A phenylalanine on one of the target's helices forms, with a nearby proline and leucines, a hydrophobic patch bordered by acidic side chains. The target is a response regulator receiver protein from Methanoregula, possibly a single domain of it, and the binder is a helical minibinder of 74 residues. All structures and binding outcomes here are computed predictions, and none comes from an experiment.

Target sequence: MTRILIVDDDADILELLRLEFEDDPGCSADCVTDPARALELARTSRYDAIITDWRMPEMTGGEFVRALRKQGCRSYIIIYSGMDPDQEMFQTLETDADQYILRRGNPDREFGELKEGIRALPLHPASTVP

Starting binder: SAKERRLGELFWFLLRLFVRIVKRYGLSPEEAERLIEELEENFKELFGEDWEELYERFKKIARRVIFLRARRAQ

In silico complex, binder last:
Amino acid sequence: MTRILIVDDDADILELLRLEFEDDPGCSADCVTDPARALELARTSRYDAIITDWRMPEMTGGEFVRALRKQGCRSYIIIYSGMDPDQEMFQTLETDADQYILRRGNPDREFGELKEGIRALPLHPASTVP
Amino acid sequence: SAKERRLGELFWFLLRLFVRIVKRYGLSPEEAERLIEELEENFKELFGEDWEELYERFKKIARRVIFLRARRAQ
Repeated sequence: MTRILIVDDDADILELLRLEFEDDPGCSADCVTDPARALELARTSRYDAIITDWRMPEMTGGEFVRALRKQGCRSYIIIYSGMDPDQEMFQTLETDADQYILRRGNPDREFGELKEGIRALPLHPASTVP
Repeated sequence: SAKERRLGELFWFLLRLFVRIVKRYGLSPEEAERLIEELEENFKELFGEDWEELYERFKKIARRVIFLRARRAQ
């Protein structure tokens, strides 16, 4: 059972993602709109993956991802955003986040990419090391 | 491209609006399907030559939403 935490301040986006992942019997998803709540959940529970938006009002995705790593979170982190990458996002992907997926009006492909990245976690996508 | 970004933003706006209306007003699957059909004209107006492909993508995901919500309610 793959445990996923999904963070996005847009409740409609969260509903779409929740429905998509709940249909997959190999996954369970907790969805929150508040990154502060997400930090608490990640501190007290283990998540295999965290999917986060980039632009959030009170705590940006970059601030959120840094805070996750600072508290010792080792989850696979996917940024799923309608924003084209800027310099800050590239820096975050170099140090703290693992993957970026662009939200651009093709949900079937985008959700497929999300699931593909998550399904590879037991094998660690970039690793051949036992 | 700037065009792809703009079309993507409009697509997600309509999809989010659909989800919000279905959820807020508790639309039945039949009512939600009618809303999908009513949005066809908006796709034609907003997406020009790309409208039919984007409307087909929208219908596919919107109907999946209807289906999954109905299953969750059981």

The binder's first and third helices lie across the target's F111, P107, L16 and L19, while its arginines reach toward the acidic border. Every mutation is in the binder, and each round is compared with the working design, the best one so far.

Round 1, I61->L/R71->G, is predicted to weaken binding greatly. In the starting binder, I61 rests against the target's P107 and F111, and R71 forms a salt bridge with the target's D23. Leucine changes the shape of the hydrophobic contact, while glycine removes the charge and may loosen the third helix. The variant cannot be placed reliably on the target, and either mutation could be responsible.

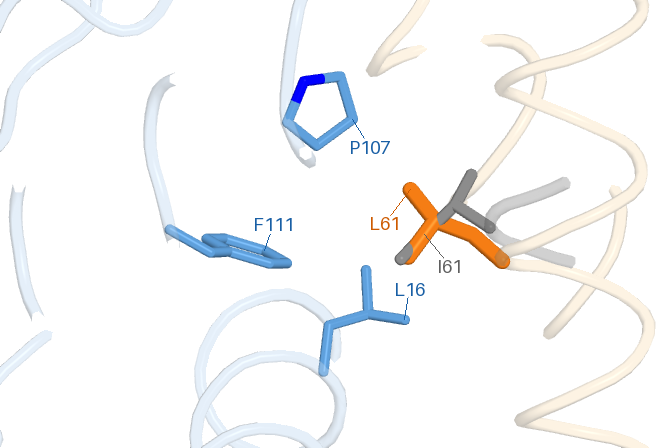
I61->L beside the target's L16, P107 and F111, with the old side chain in gray, the new one in orange and target residues in blue. The close-ups each come from a single predicted structure, whose polar contacts are dashed; only those that persist from model to model count as bonds in the text.

With L68->V in round 2, predicted binding is weaker. The binder's L68, on the third helix, lies against the target's L19 and D23. Valine is shorter and less suited to a helix, so it may fail to fill that space, though the variant's position is too uncertain to confirm this.

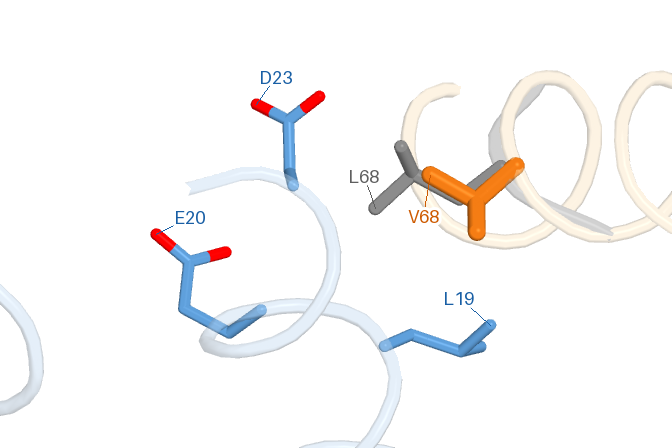
L68->V near the target's L19, E20 and D23, with the variant laid onto the earlier design's pose.

Round 3 brings I61->H/R64->S, and predicted binding is much weaker. Histidine puts a polar ring where isoleucine meets the target's P107 and F111. Serine cannot replace the salt bridges from the binder's R64 to the target's E20 and D23, although it removes a positive charge near the target's K115. No dependable binding mode emerges, and the two effects cannot be separated.

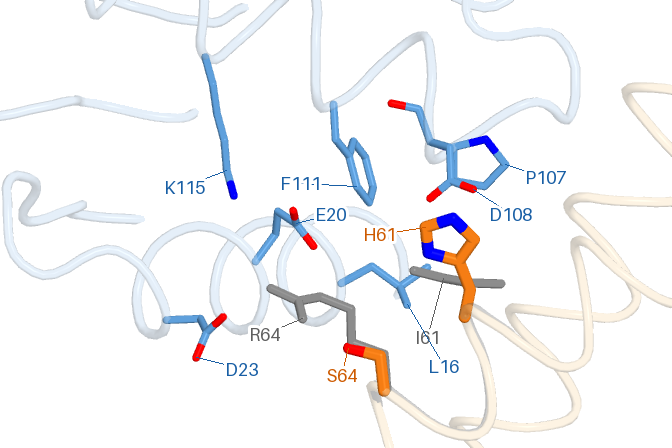
I61->H/R64->S among the target's L16, E20, D23, P107, F111 and K115.

In round 4, R57->Q/R72->Y is predicted to weaken binding. The binder's R57 hydrogen bonds to the backbone of the target's G105 and leans on N106, while R72 pairs with the target's E22 despite the like charge of R18 nearby. Losing either long, charged side chain could matter, but the model leaves the variant's placement unresolved.

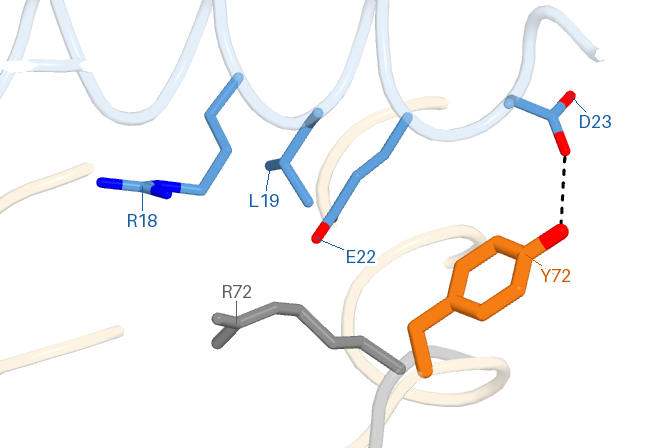
R72->Y near the target's R18, L19, E22 and D23.

K23->R/R24->E, in round 5, is predicted to strengthen binding. On the first helix, the binder's K23 only grazes the target's E15, whereas arginine forms a salt bridge with the target's D12. The binder's R20 gives up some packing against that aspartate, and position 24 has no lasting target contact in either form. The new bridge is a plausible cause, though it is not tested alone here. Both mutations enter the working design.

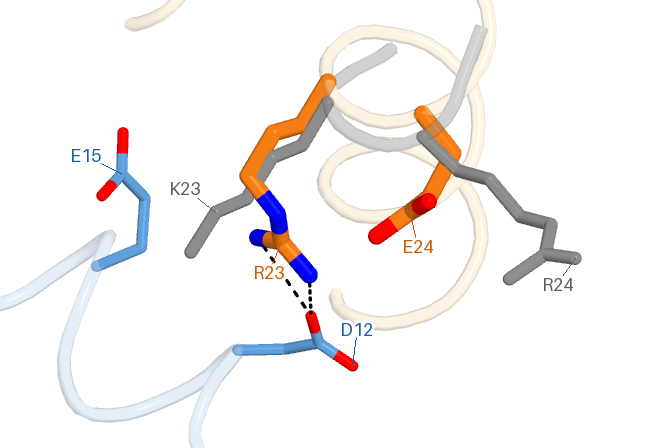
K23->R/R24->E with the target's D12 and E15.

Round 6 tests W12->L, and predicted binding is far weaker. The binder's W12, on the first helix, spans the target's L16, R103, P107 and F111. Leucine keeps only R103 from that set and picks up I13, with small shifts in packing elsewhere. A smaller aliphatic side chain apparently cannot cover the surface that an aromatic ring does.

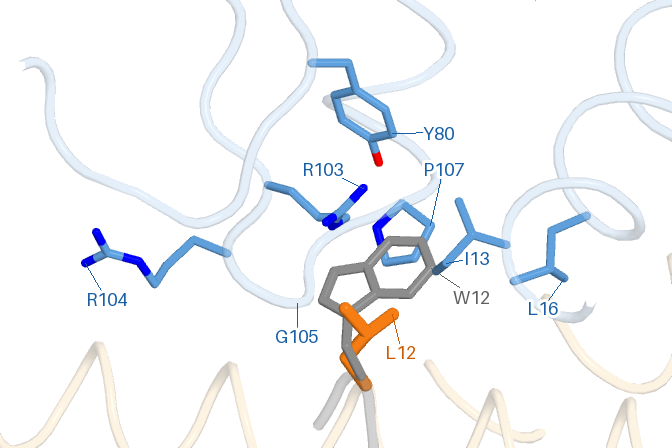
W12->L among the target's I13, L16, Y80, R103 and P107.

R64->Q/R69->E in round 7 is predicted to weaken binding sharply. Glutamine gives up the charge that pairs the binder's R64 with the target's E20 and D23. The binder's R69 bridges to the target's E15 and lies along L19, so glutamate there sets an acid against an acid. Lost attraction and added repulsion are likely explanations, although the modelled complex is unreliable and neither mutation is isolated.

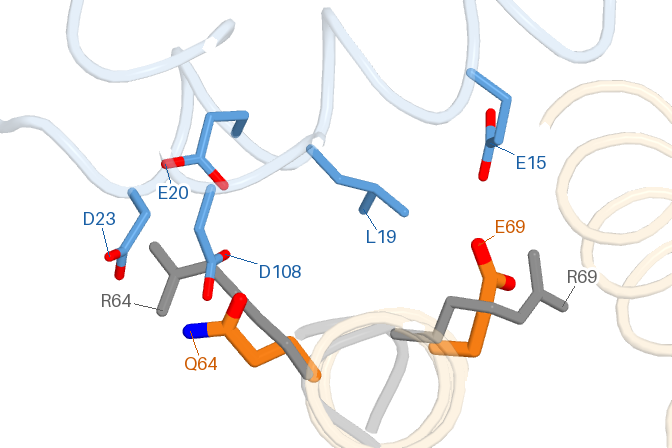
R64->Q/R69->E near the target's E15, L19, E20 and D23, with the variant laid onto the earlier design's pose.

For V19->T in round 8, predicted binding is weaker. Both side chains sit on the first helix against the target's E15 and L16, so the contacts alone do not explain the loss. Threonine has nearly the shape of valine, and the likely cost is a hydroxyl placed against a hydrophobic leucine.

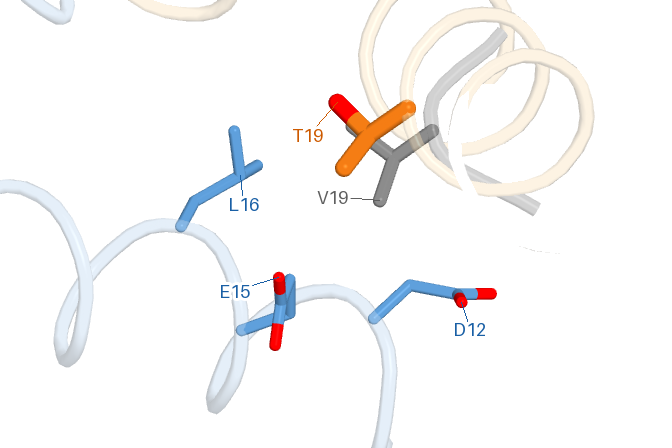
V19->T beside the target's D12, E15 and L16.

Round 9, R16->K, leaves predicted binding about the same. Lysine preserves the salt bridge to the target's D10 and the packing against its D12 and I13, and the binder's W12 now also touches I13. Either long, positive side chain seems to serve here. The working design keeps arginine.

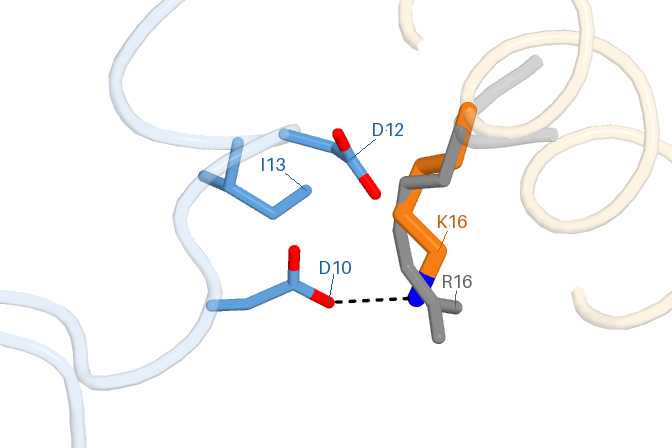
R16->K with the target's D10, D12 and I13.

In round 10, R57->Y/L68->H is predicted to weaken binding severely. Tyrosine replaces the arginine that holds the backbone of the target's G105, and histidine puts a polar ring where leucine meets the target's L19 and D23. The variant finds no trustworthy position on the target. The result agrees with rounds 2 and 4, but does not show which mutation costs more.

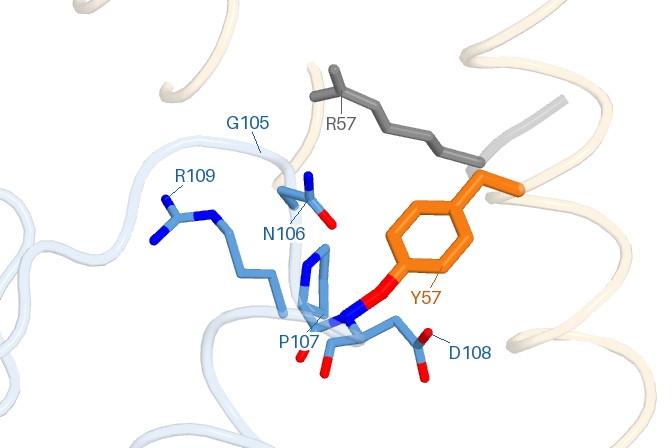
R57->Y along the target's G105, N106, P107, D108 and R109.

Round 11 introduces R23->W, and predicted binding is weaker. Tryptophan abandons the salt bridge with the target's D12 and settles against its E15 and L19. The binder's V19 and R69 both lose their contacts with E15, whose salt bridge passes to the binder's R72. The bulky ring seems to disturb more than it adds, which supports a role for the arginine gained in round 5.

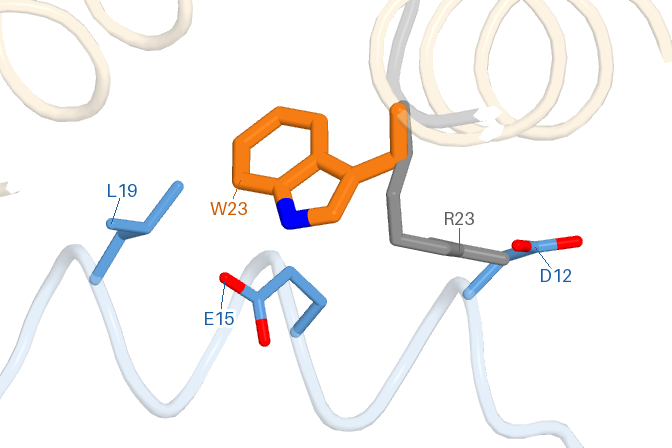
R23->W beside the target's D12, E15 and L19.

W12->Y, in round 12, is predicted to strengthen binding. Tyrosine gives up the contacts that tryptophan makes with the target's L16 and F111, keeps R103 and P107, and adds R104, G105 and E110. Its hydroxyl can hydrogen bond to the target's Y80 and E110. Taken with the leucine result, this suggests a pocket that suits an aromatic ring and rewards a polar tip. Y12 joins the working design.

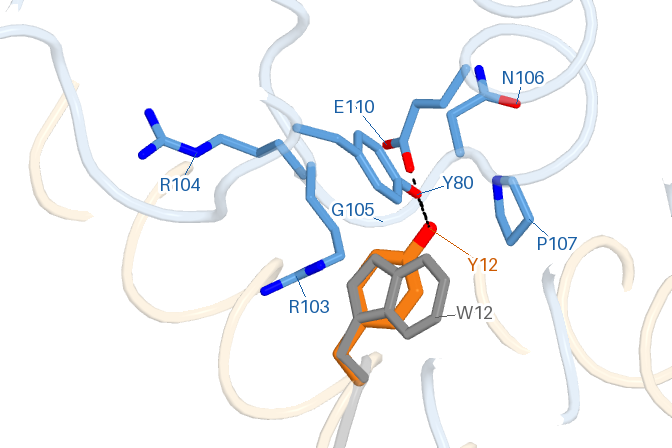
W12->Y among the target's Y80, R103, R104, G105, P107 and E110.

With E4->A/R71->K in round 13, predicted binding is essentially unchanged. The binder's position 4 only brushes the target's R104 as either residue, and lysine at 71 maintains the salt bridge with the target's D23. The interface is much as before, and neither mutation is kept from this round.

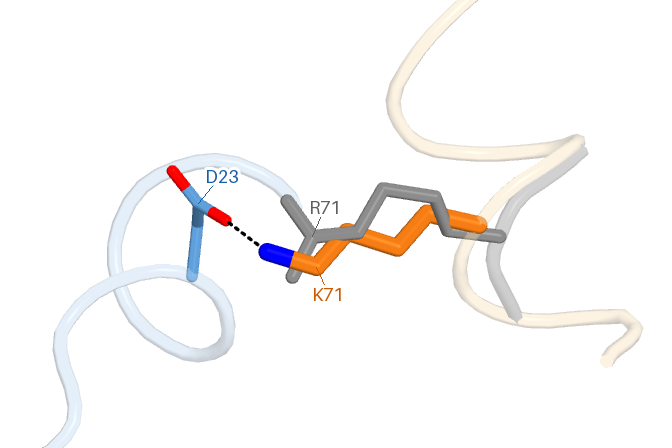
R71->K with the target's D23.

Round 14, Y12->W/I61->Q, also leaves predicted binding about level. Tryptophan loses the hydrogen bonds to the target's Y80 and E110 and returns to L16 and F111, touching I13 as well. Glutamine lies against the target's P107 and F111 as isoleucine does, and the binder's R64 gains packing against the target's E20. Since tyrosine outperforms tryptophan in round 12, glutamine may be offsetting a loss. The working design stays as it is.

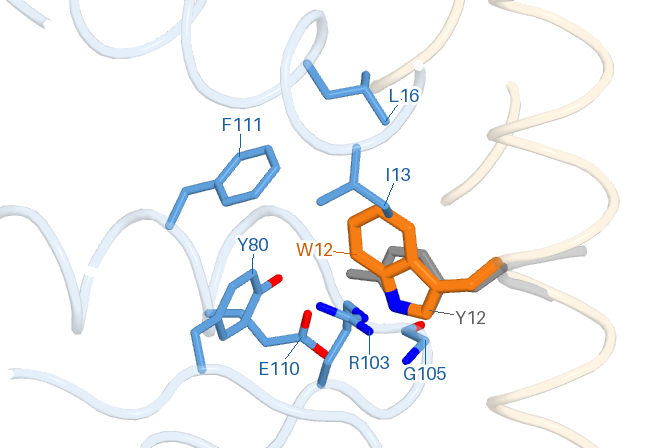
Y12->W among the target's I13, L16, Y80, R103, E110 and F111.

E4->A/R5->K in round 15 makes no clear difference to predicted binding. Near the start of the first helix, lysine still lies against the target's R104 but drops the salt bridge that the binder's R5 makes with the target's D84. It also escapes the close approach of like charges at R104, so the effects may cancel. Position 4 remains marginal, and the pair is not adopted.

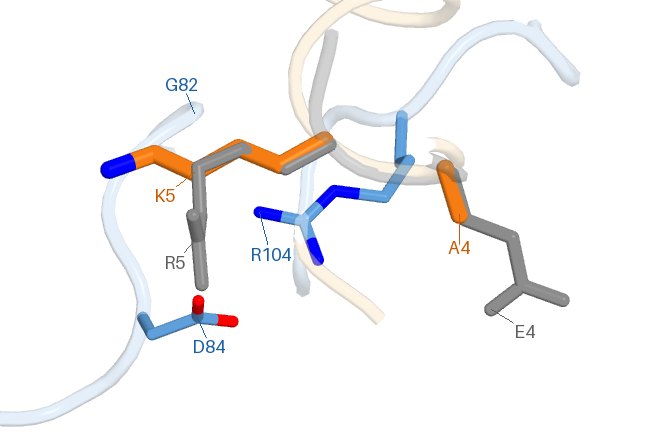
E4->A/R5->K near the target's G82, D84 and R104.

In round 16, Y25->K/I61->Q is predicted to strengthen binding. The binder's position 25 makes no sustained target contact before or after. Glutamine again keeps the contacts with the target's P107 and F111, and the binder's R64 again draws against the target's E20, while Y12 loses touch with the target's R104. Together with round 14, this points toward glutamine, whose flexible chain and amide may suit the boundary between hydrophobic and acidic surface. It is never tried alone, however, and both mutations are carried forward.

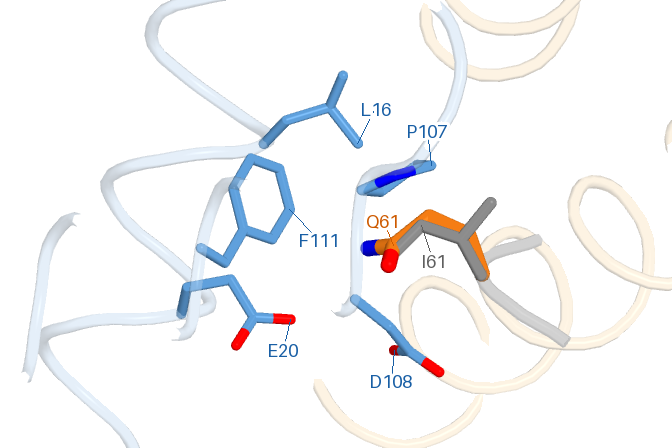
I61->Q among the target's L16, E20, P107, D108 and F111.

Round 17 combines F47->L/R71->K, and predicted binding is stronger. The binder's position 47, on the second helix, stays clear of steady contact with the target, and lysine at 71 keeps the salt bridge to the target's D23. The contacts do not account for the gain. R71->K is part of a neutral pair in round 13, so L47 may help through the binder's own packing, but that is an inference. Both mutations are kept.

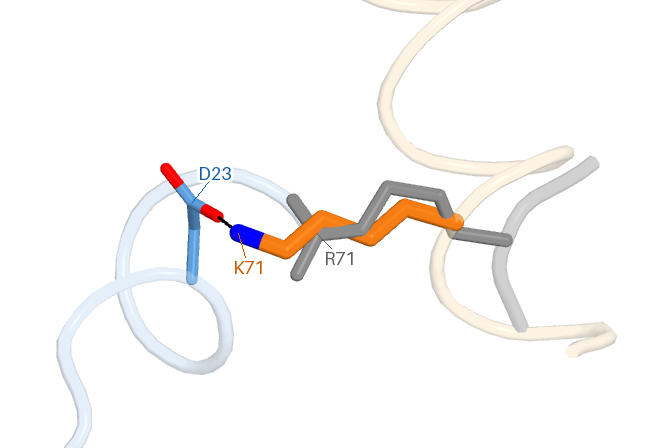
R71->K beside the target's D23.

The design from round 17 is the best overall, with a confidently modelled interface and much stronger predicted binding than the start. It carries W12->Y/K23->R/R24->E/Y25->K/F47->L/I61->Q/R71->K.

Final binder: SAKERRLGELFYFLLRLFVRIVREKGLSPEEAERLIEELEENFKELLGEDWEELYERFKKQARRVIFLRAKRAQ

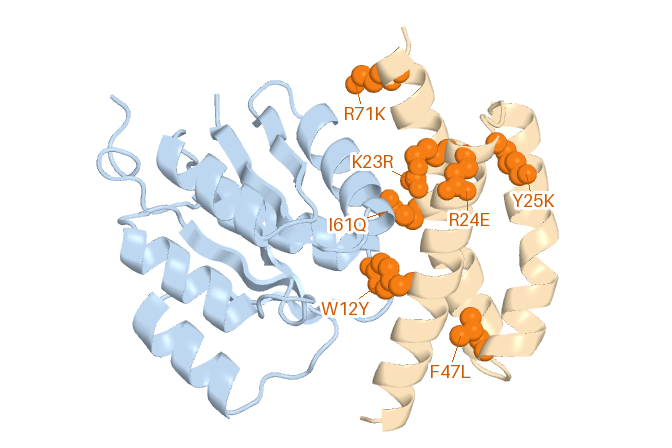
The whole final complex, with the target in pale blue, the binder in pale orange and the side chains that differ from the start as orange spheres.

For this target, the predictions favor a well-fitted hydrophobic center surrounded by positive charge. Binder position 12 calls for an aromatic ring, preferably tyrosine, to reach the target's Y80 and E110. The binder's F11 covers the target's G105 and P107, its L15 and V19 cover L16, and its V65 and L68 cover L19. Glutamine suits binder position 61, where in the final model it lies against the target's P107 and F111 and hydrogen bonds to E20.

Around that center, the favored designs answer the target's acids with long basic side chains. On the first helix, the binder's R16 meets the target's D10, and its R20 and R23 meet D12. On the third, K60 meets the target's D108, R64 its E20 and D23, R69 its E15, K71 its D23 and R72 its E22, while R57 holds the backbone of its G105. Lysine appears tolerated at binder positions 5, 16 and 71.

The predictions argue against leucine at binder position 12, threonine at 19, tryptophan at 23 and valine at 68. They also disfavor stripping or reversing the third helix's positive charges, and leucine or histidine at 61, although that evidence comes only from paired mutations.